Client: A tyrosine on the target's first helix lies beneath several side chains of my 64-residue minibinder. The target is a DUF2935 domain-containing protein from the Terrabacteria group.

Target sequence: MVNEVEEYLRVLKYLKNSQVPPTFHELHHHLVWLLDASGHAGAINDNLDQTEKRLKEVSDTYRRHFEDFYLKAVEMTGYLRTNLESFPALSRMNNDVSLEIRLFMGFLEELEELELSEQALGSFAPLMADHMYREECYYLTKVAQSARTELPECDPGKPRTQREE

Starting binder: MKKIPKKKSEEKMEKIFYFLAEIHYLLFNYDDAKDHYPNFEDVIEDLEDILEYLKDEEKKKDKR

Consultant: That is target Y8, covered by binder L20, I23, H24, L27 and L47. Every structure and binding effect here is computed, not measured. Each mutant is built on and compared with the incumbent, the best binder so far.

Client: Is the L20→M/H24→I mutant a poorer binder than the starting design?

Consultant: Yes, it is predicted to be poorer. Binder H24 hydrogen-bonds to target Y8, which isoleucine cannot do. M20 reaches further, to target E4 and V5, but that apparently fails to compensate.

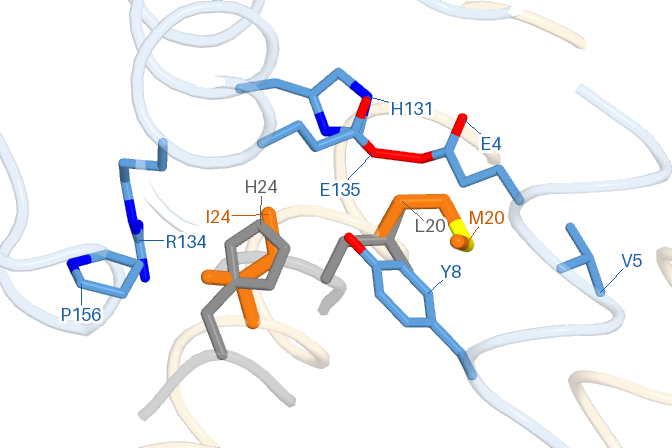
H24→I and L20→M near target Y8, H131 and R134, with old side chains gray, new ones orange and target residues blue. Dashes in these pictures mark polar contacts in a single prediction; the discussion ignores those that don't recur across predictions.

Client: Suppose I introduce F17→W/L20→Y/E41→K/L54→V. What happens?

Consultant: Binding would probably weaken sharply, and no reliable complex emerges. Binder F17 and L20 both lie against target H131, so enlarging both may crowd it. K41 would also put a positive charge near target K16.

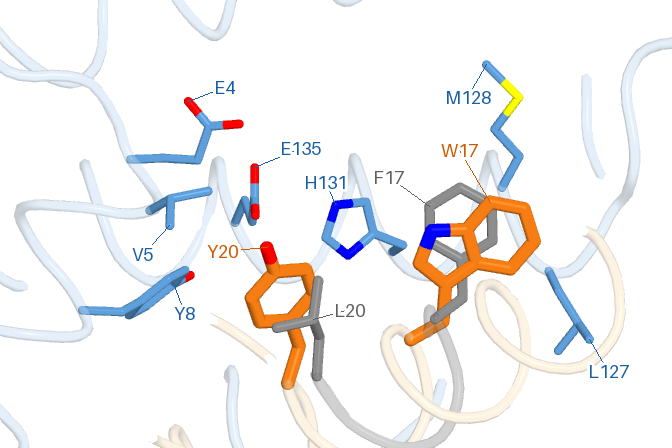
F17→W and L20→Y with target Y8, L127, M128 and H131.

Client: Does L27→D/E41→L/L51→I/K55→R disrupt association?

Consultant: No, predicted association is strongly promoted, and this becomes the incumbent. Binder L27 lay against target Y8, V11, L12 and Y138. In a shifted pose, D27 hydrogen-bonds to Y138 and forms a salt bridge with target K142, suggesting this spot rewards a polar partner. I51 rests on target V5, Y8 and L9, R55 keeps the bridge to target E6, and L41 still touches target K16. No single mutation can claim the gain.

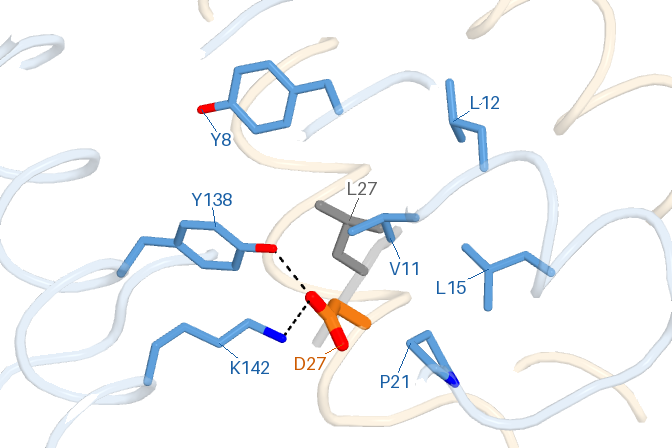
L27→D with target V11, P21, Y138 and K142.

Client: Is binding preserved, improved or reduced following L20→M/F28→M?

Consultant: Preserved, by prediction, so the incumbent stays. M20 covers target Y8 as leucine does. M28 keeps target Y138, T141 and K142, though it loses Q145 and P156. Methionine's apparent tolerance at 20 points toward H24→I as the earlier problem.

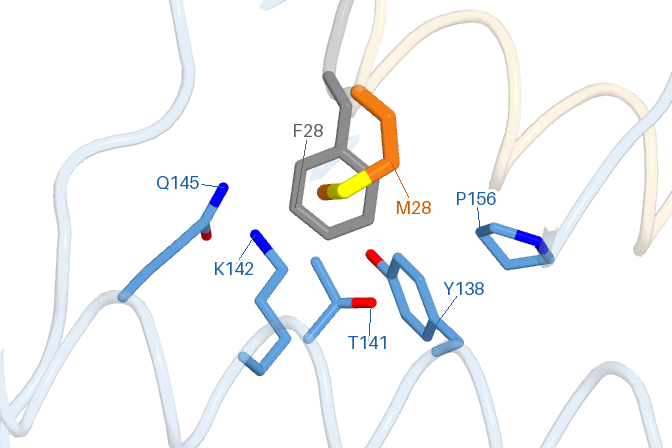
F28→M with target Y138, T141, K142, Q145 and P156.

Client: Is E10→T/Y25→N/K34→Q/E45→K a poorer binder than the incumbent?

Consultant: Yes, poorer in the model. These positions at most graze the target, before and after, so the contacts offer little explanation.

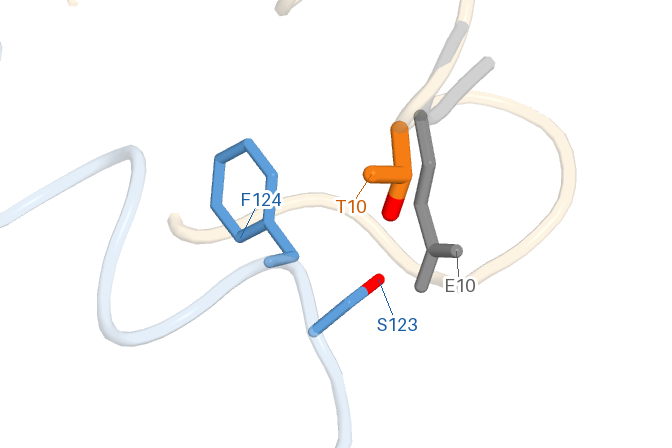
E10→T near target S123 and F124.

Client: What would D27→Q/F28→N/Y30→L/E48→W do?

Consultant: Binding would probably weaken greatly. Q27 hydrogen-bonds to target Y138 and K142 but lacks the charge for a salt bridge. N28 gives up nearly all the ring's packing, L30 loses a hydrogen bond to the target S18 backbone, and W48 loses a bridge to target K16. The pose shifts and binder H24 leaves target Y8. Any of these could contribute.

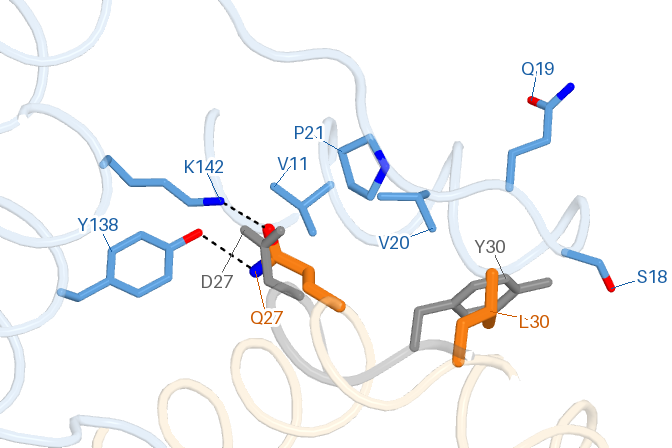
D27→Q and Y30→L with target S18, V20, Y138 and K142.

Client: Does F17→Y/Y25→K/K34→R/E45→Q disrupt association?

Consultant: Yes, severely, according to the prediction. Yet Y17 keeps target L127, M128 and H131, and Q45 gains a hydrogen bond to target K16. An added hydroxyl may suit that largely greasy patch poorly, but the contacts do not account for the drop.

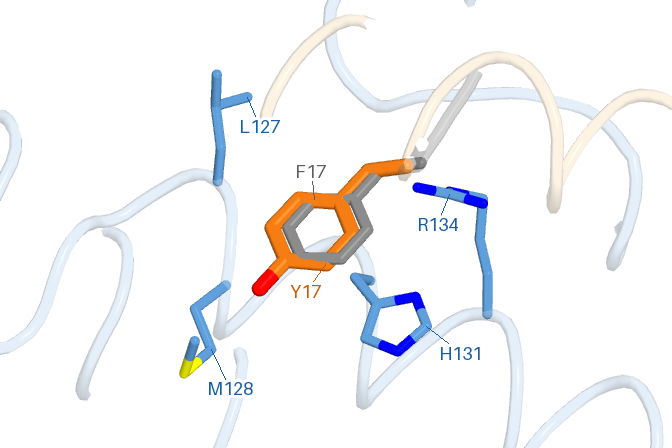
F17→Y with target L127, M128, H131 and R134.

Client: Is binding preserved, improved or reduced after A21→D/Y37→F?

Consultant: Reduced, in the model. Where alanine only brushed the target, D21 forms salt bridges with target R134 and R160. However, binder H24 loses its hydrogen bond to the target P156 backbone, so the larger side chain may disturb its neighbors. Position 37 has no lasting contact either way.

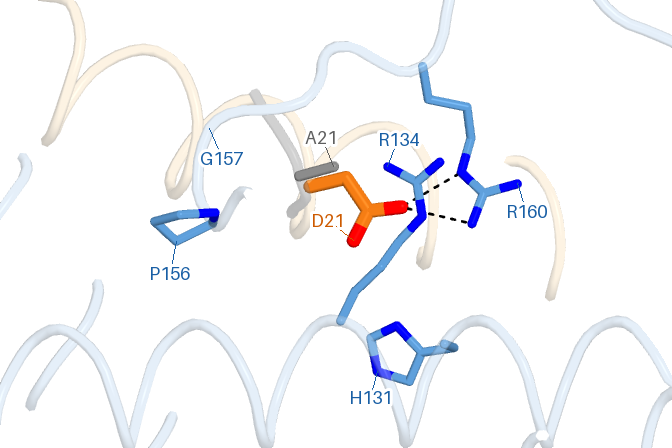
A21→D with target R134, P156 and R160.

Client: Is Y18→K/I23→R/Y30→H/I51→F a poorer binder?

Consultant: Yes, far poorer by prediction, with no dependable placement. Binder I23 sits on target Y8 and L12, and I51 on target V5, Y8 and L9. A charge and a bulky ring may both fit that hydrophobic face badly.

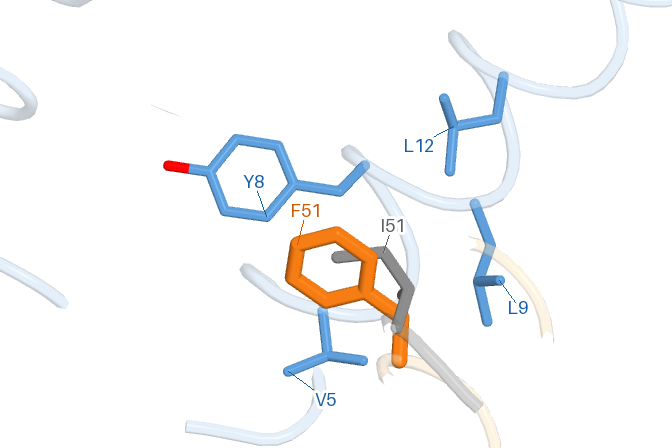
I51→F with target V5, Y8, L9 and L12.

Client: Suppose I make M1→F/I44→L. What happens to binding?

Consultant: It would likely improve, making this the incumbent. F1 stays off the target, and L44 keeps target L15 and K16 while losing L12, which hardly explains a gain. Elsewhere, binder A21 gains a backbone hydrogen bond with target K158, and binder D46 a salt bridge with target R160. The benefit may come indirectly, through that target loop.

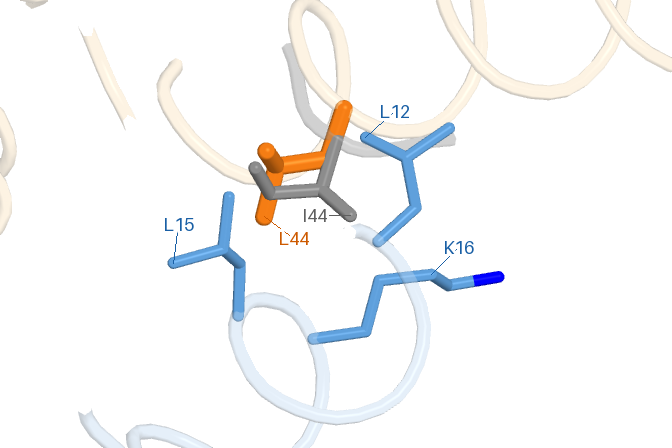
I44→L with target L12, L15 and K16.

Client: Does E22→K/D27→P/E48→M/R55→S disrupt association?

Consultant: Yes, heavily in the prediction, which finds no trustworthy complex. The original residues form salt bridges with target R160, K142, K16 and E6, respectively, and no replacement can do the same. Proline may also distort the binder's first helix.

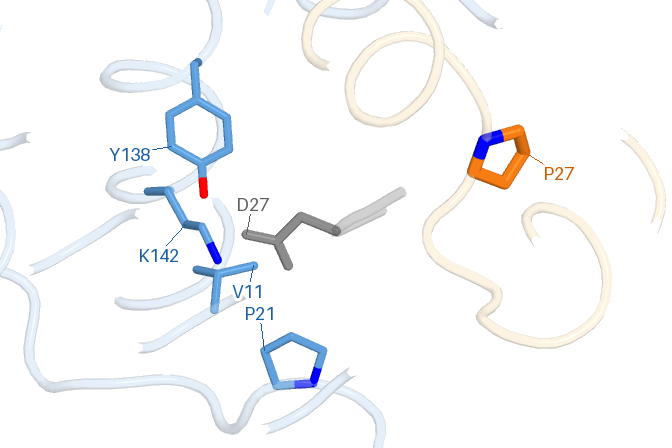
D27→P laid onto the incumbent's pose, with target V11, Y138 and K142.

Client: Is binding preserved, improved or reduced following Y18→K/Y37→F?

Consultant: Greatly reduced, by prediction, and the placement is uncertain. In this incumbent, binder Y18 hydrogen-bonds to the backbone of target P159, R160 and T161, and binder Y37 to that of R160. Phenylalanine lacks the hydroxyl, while lysine brings positive charge toward an already positive loop.

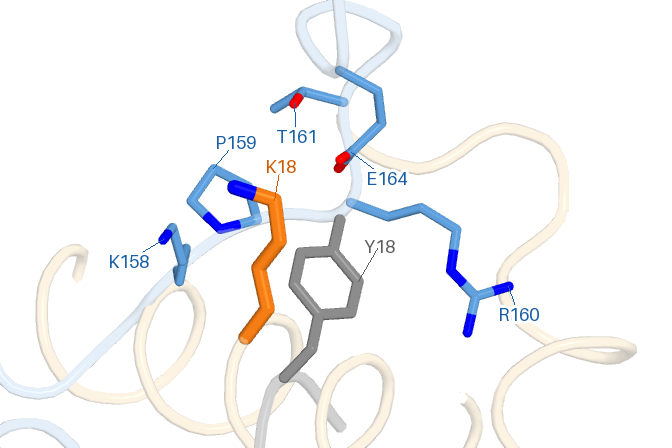
Y18→K laid onto the incumbent's pose, with target K158, P159, R160 and T161.

Client: Is F17→Y/A21→K/Y30→W/L47→N a poorer binder?

Consultant: Yes, predicted to be much poorer, without a credible pose. Binder A21 lies against target K158, where lysine could add crowding and repulsion. N47 puts a polar group where leucine met target L12. The separate effects cannot be untangled.

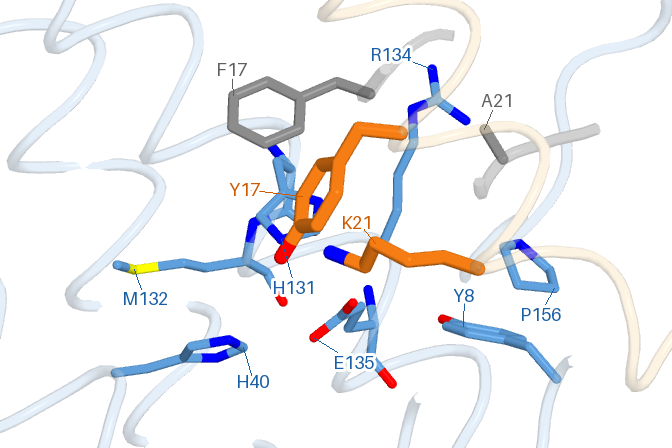
A21→K and F17→Y laid onto the incumbent's pose, with target H131, R134 and E135.

Client: What would F19→A/Y25→W/E45→Q/L47→K do to binding?

Consultant: Probably little at all, so the incumbent stays. Binder F19 only skimmed target R160. W25 loosens contact with target G157 and P159, while Q45 hydrogen-bonds to target K16. K47 still touches target L12, presumably through its hydrocarbon stem.

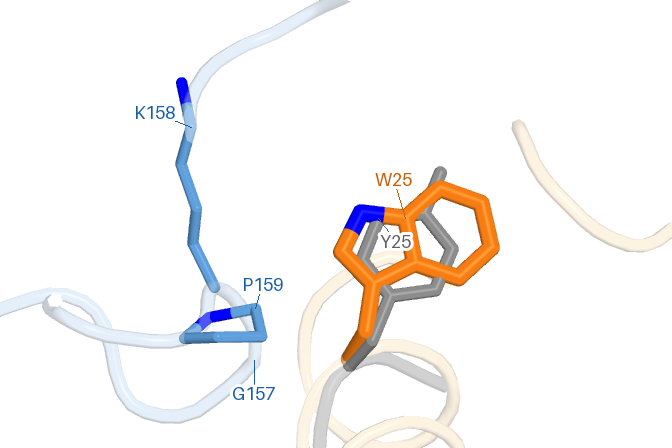
Y25→W with target G157, K158 and P159.

Client: Does L20→A/Y30→F/E48→R/L54→D disrupt association?

Consultant: Yes, the modelled disruption is large. A20 still meets target Y8, F30 keeps target L15 and S18, and position 54 remains marginal. The clearest suspect is R48, which replaces a salt bridge to target K16 with a like charge.

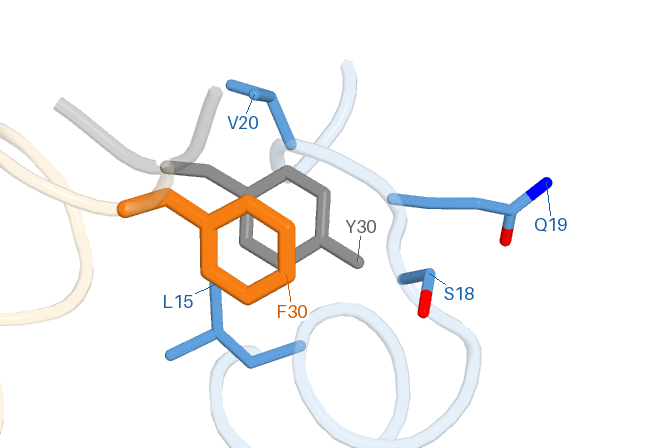
Y30→F with target L15, S18, Q19 and V20.

Client: Is binding preserved, improved or reduced with F17→L/V43→I/L47→R/I51→M?

Consultant: Much reduced, in the prediction. L17 keeps the ring's partners, but I43 leaves target R160, R47 leaves target L12, and M51 trades target V5, Y8 and L9 for L12. Thinner hydrophobic packing is a plausible cause.

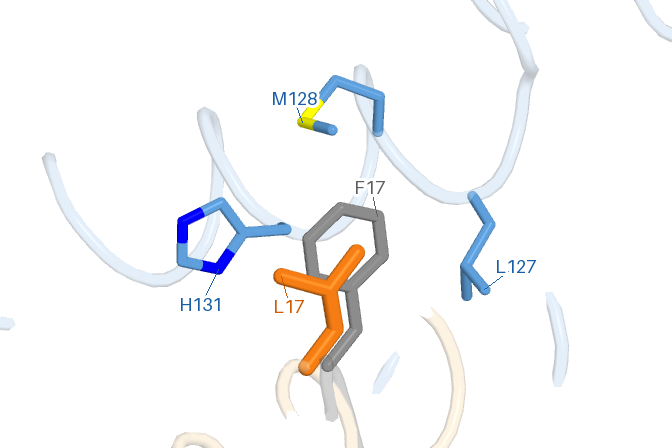
F17→L with target L127, M128 and H131.

Client: Is Y18→I/F19→W/I51→L/E58→V a poorer binder?

Consultant: Yes, far poorer by prediction. L51 retains its packing and adds target L12, and W19 stays clear of the target. But I18 loses all of tyrosine's loop contacts, binder E22 loses its hydrogen bond to the target R160 backbone, and V58 cannot hydrogen-bond to target N3. A weaker hold on the loop may matter most.

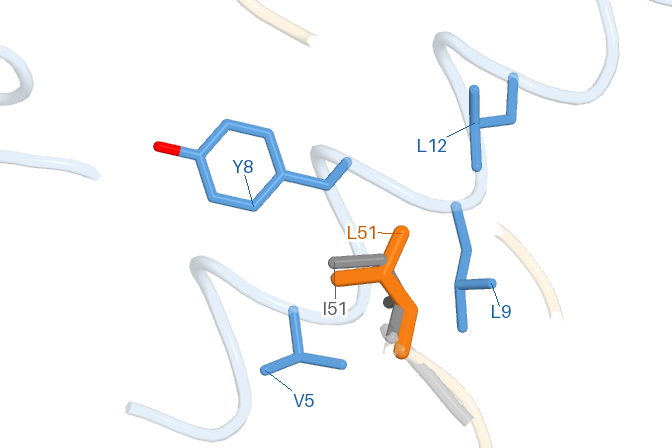
I51→L with target V5, Y8, L9 and L12.

Client: Which design comes out best overall?

Consultant: The one carrying M1→F/L27→D/E41→L/I44→L/L51→I/K55→R. It is predicted to bind far better than the start, with a confidently modelled interface.

Final binder: FKKIPKKKSEEKMEKIFYFLAEIHYLDFNYDDAKDHYPNFLDVLEDLEDIIEYLRDEEKKKDKR

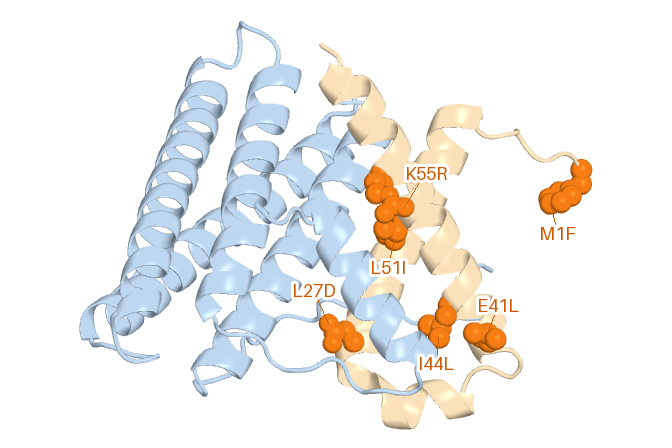
The final complex, target pale blue and binder pale orange, with side chains that differ from the start as orange spheres.

Client: So what does this target want from a binder?

Consultant: The predictions favor hydrophobic cover on the target's first helix from binder L20, I23, L44 and I51, with H24 hydrogen-bonding to target Y8. They favor F17 on target L127 and M128, phenylalanine or methionine at 28 against target Y138, and Y30 by target L15 and S18. Around that packing they favor complementary charges: binder D27 for target K142, E48 for K16, R55 for E6, and E22 and D46 for R160. Binder Y18 and Y37 hold the backbone of the R160 loop, beside a small A21.

They disfavor positive charges facing the target's lysines and arginines, larger residues at 21, and stripping hydrogen-bonding groups from 18 or 24. Every mutation arrives with others, so each preference remains an inference.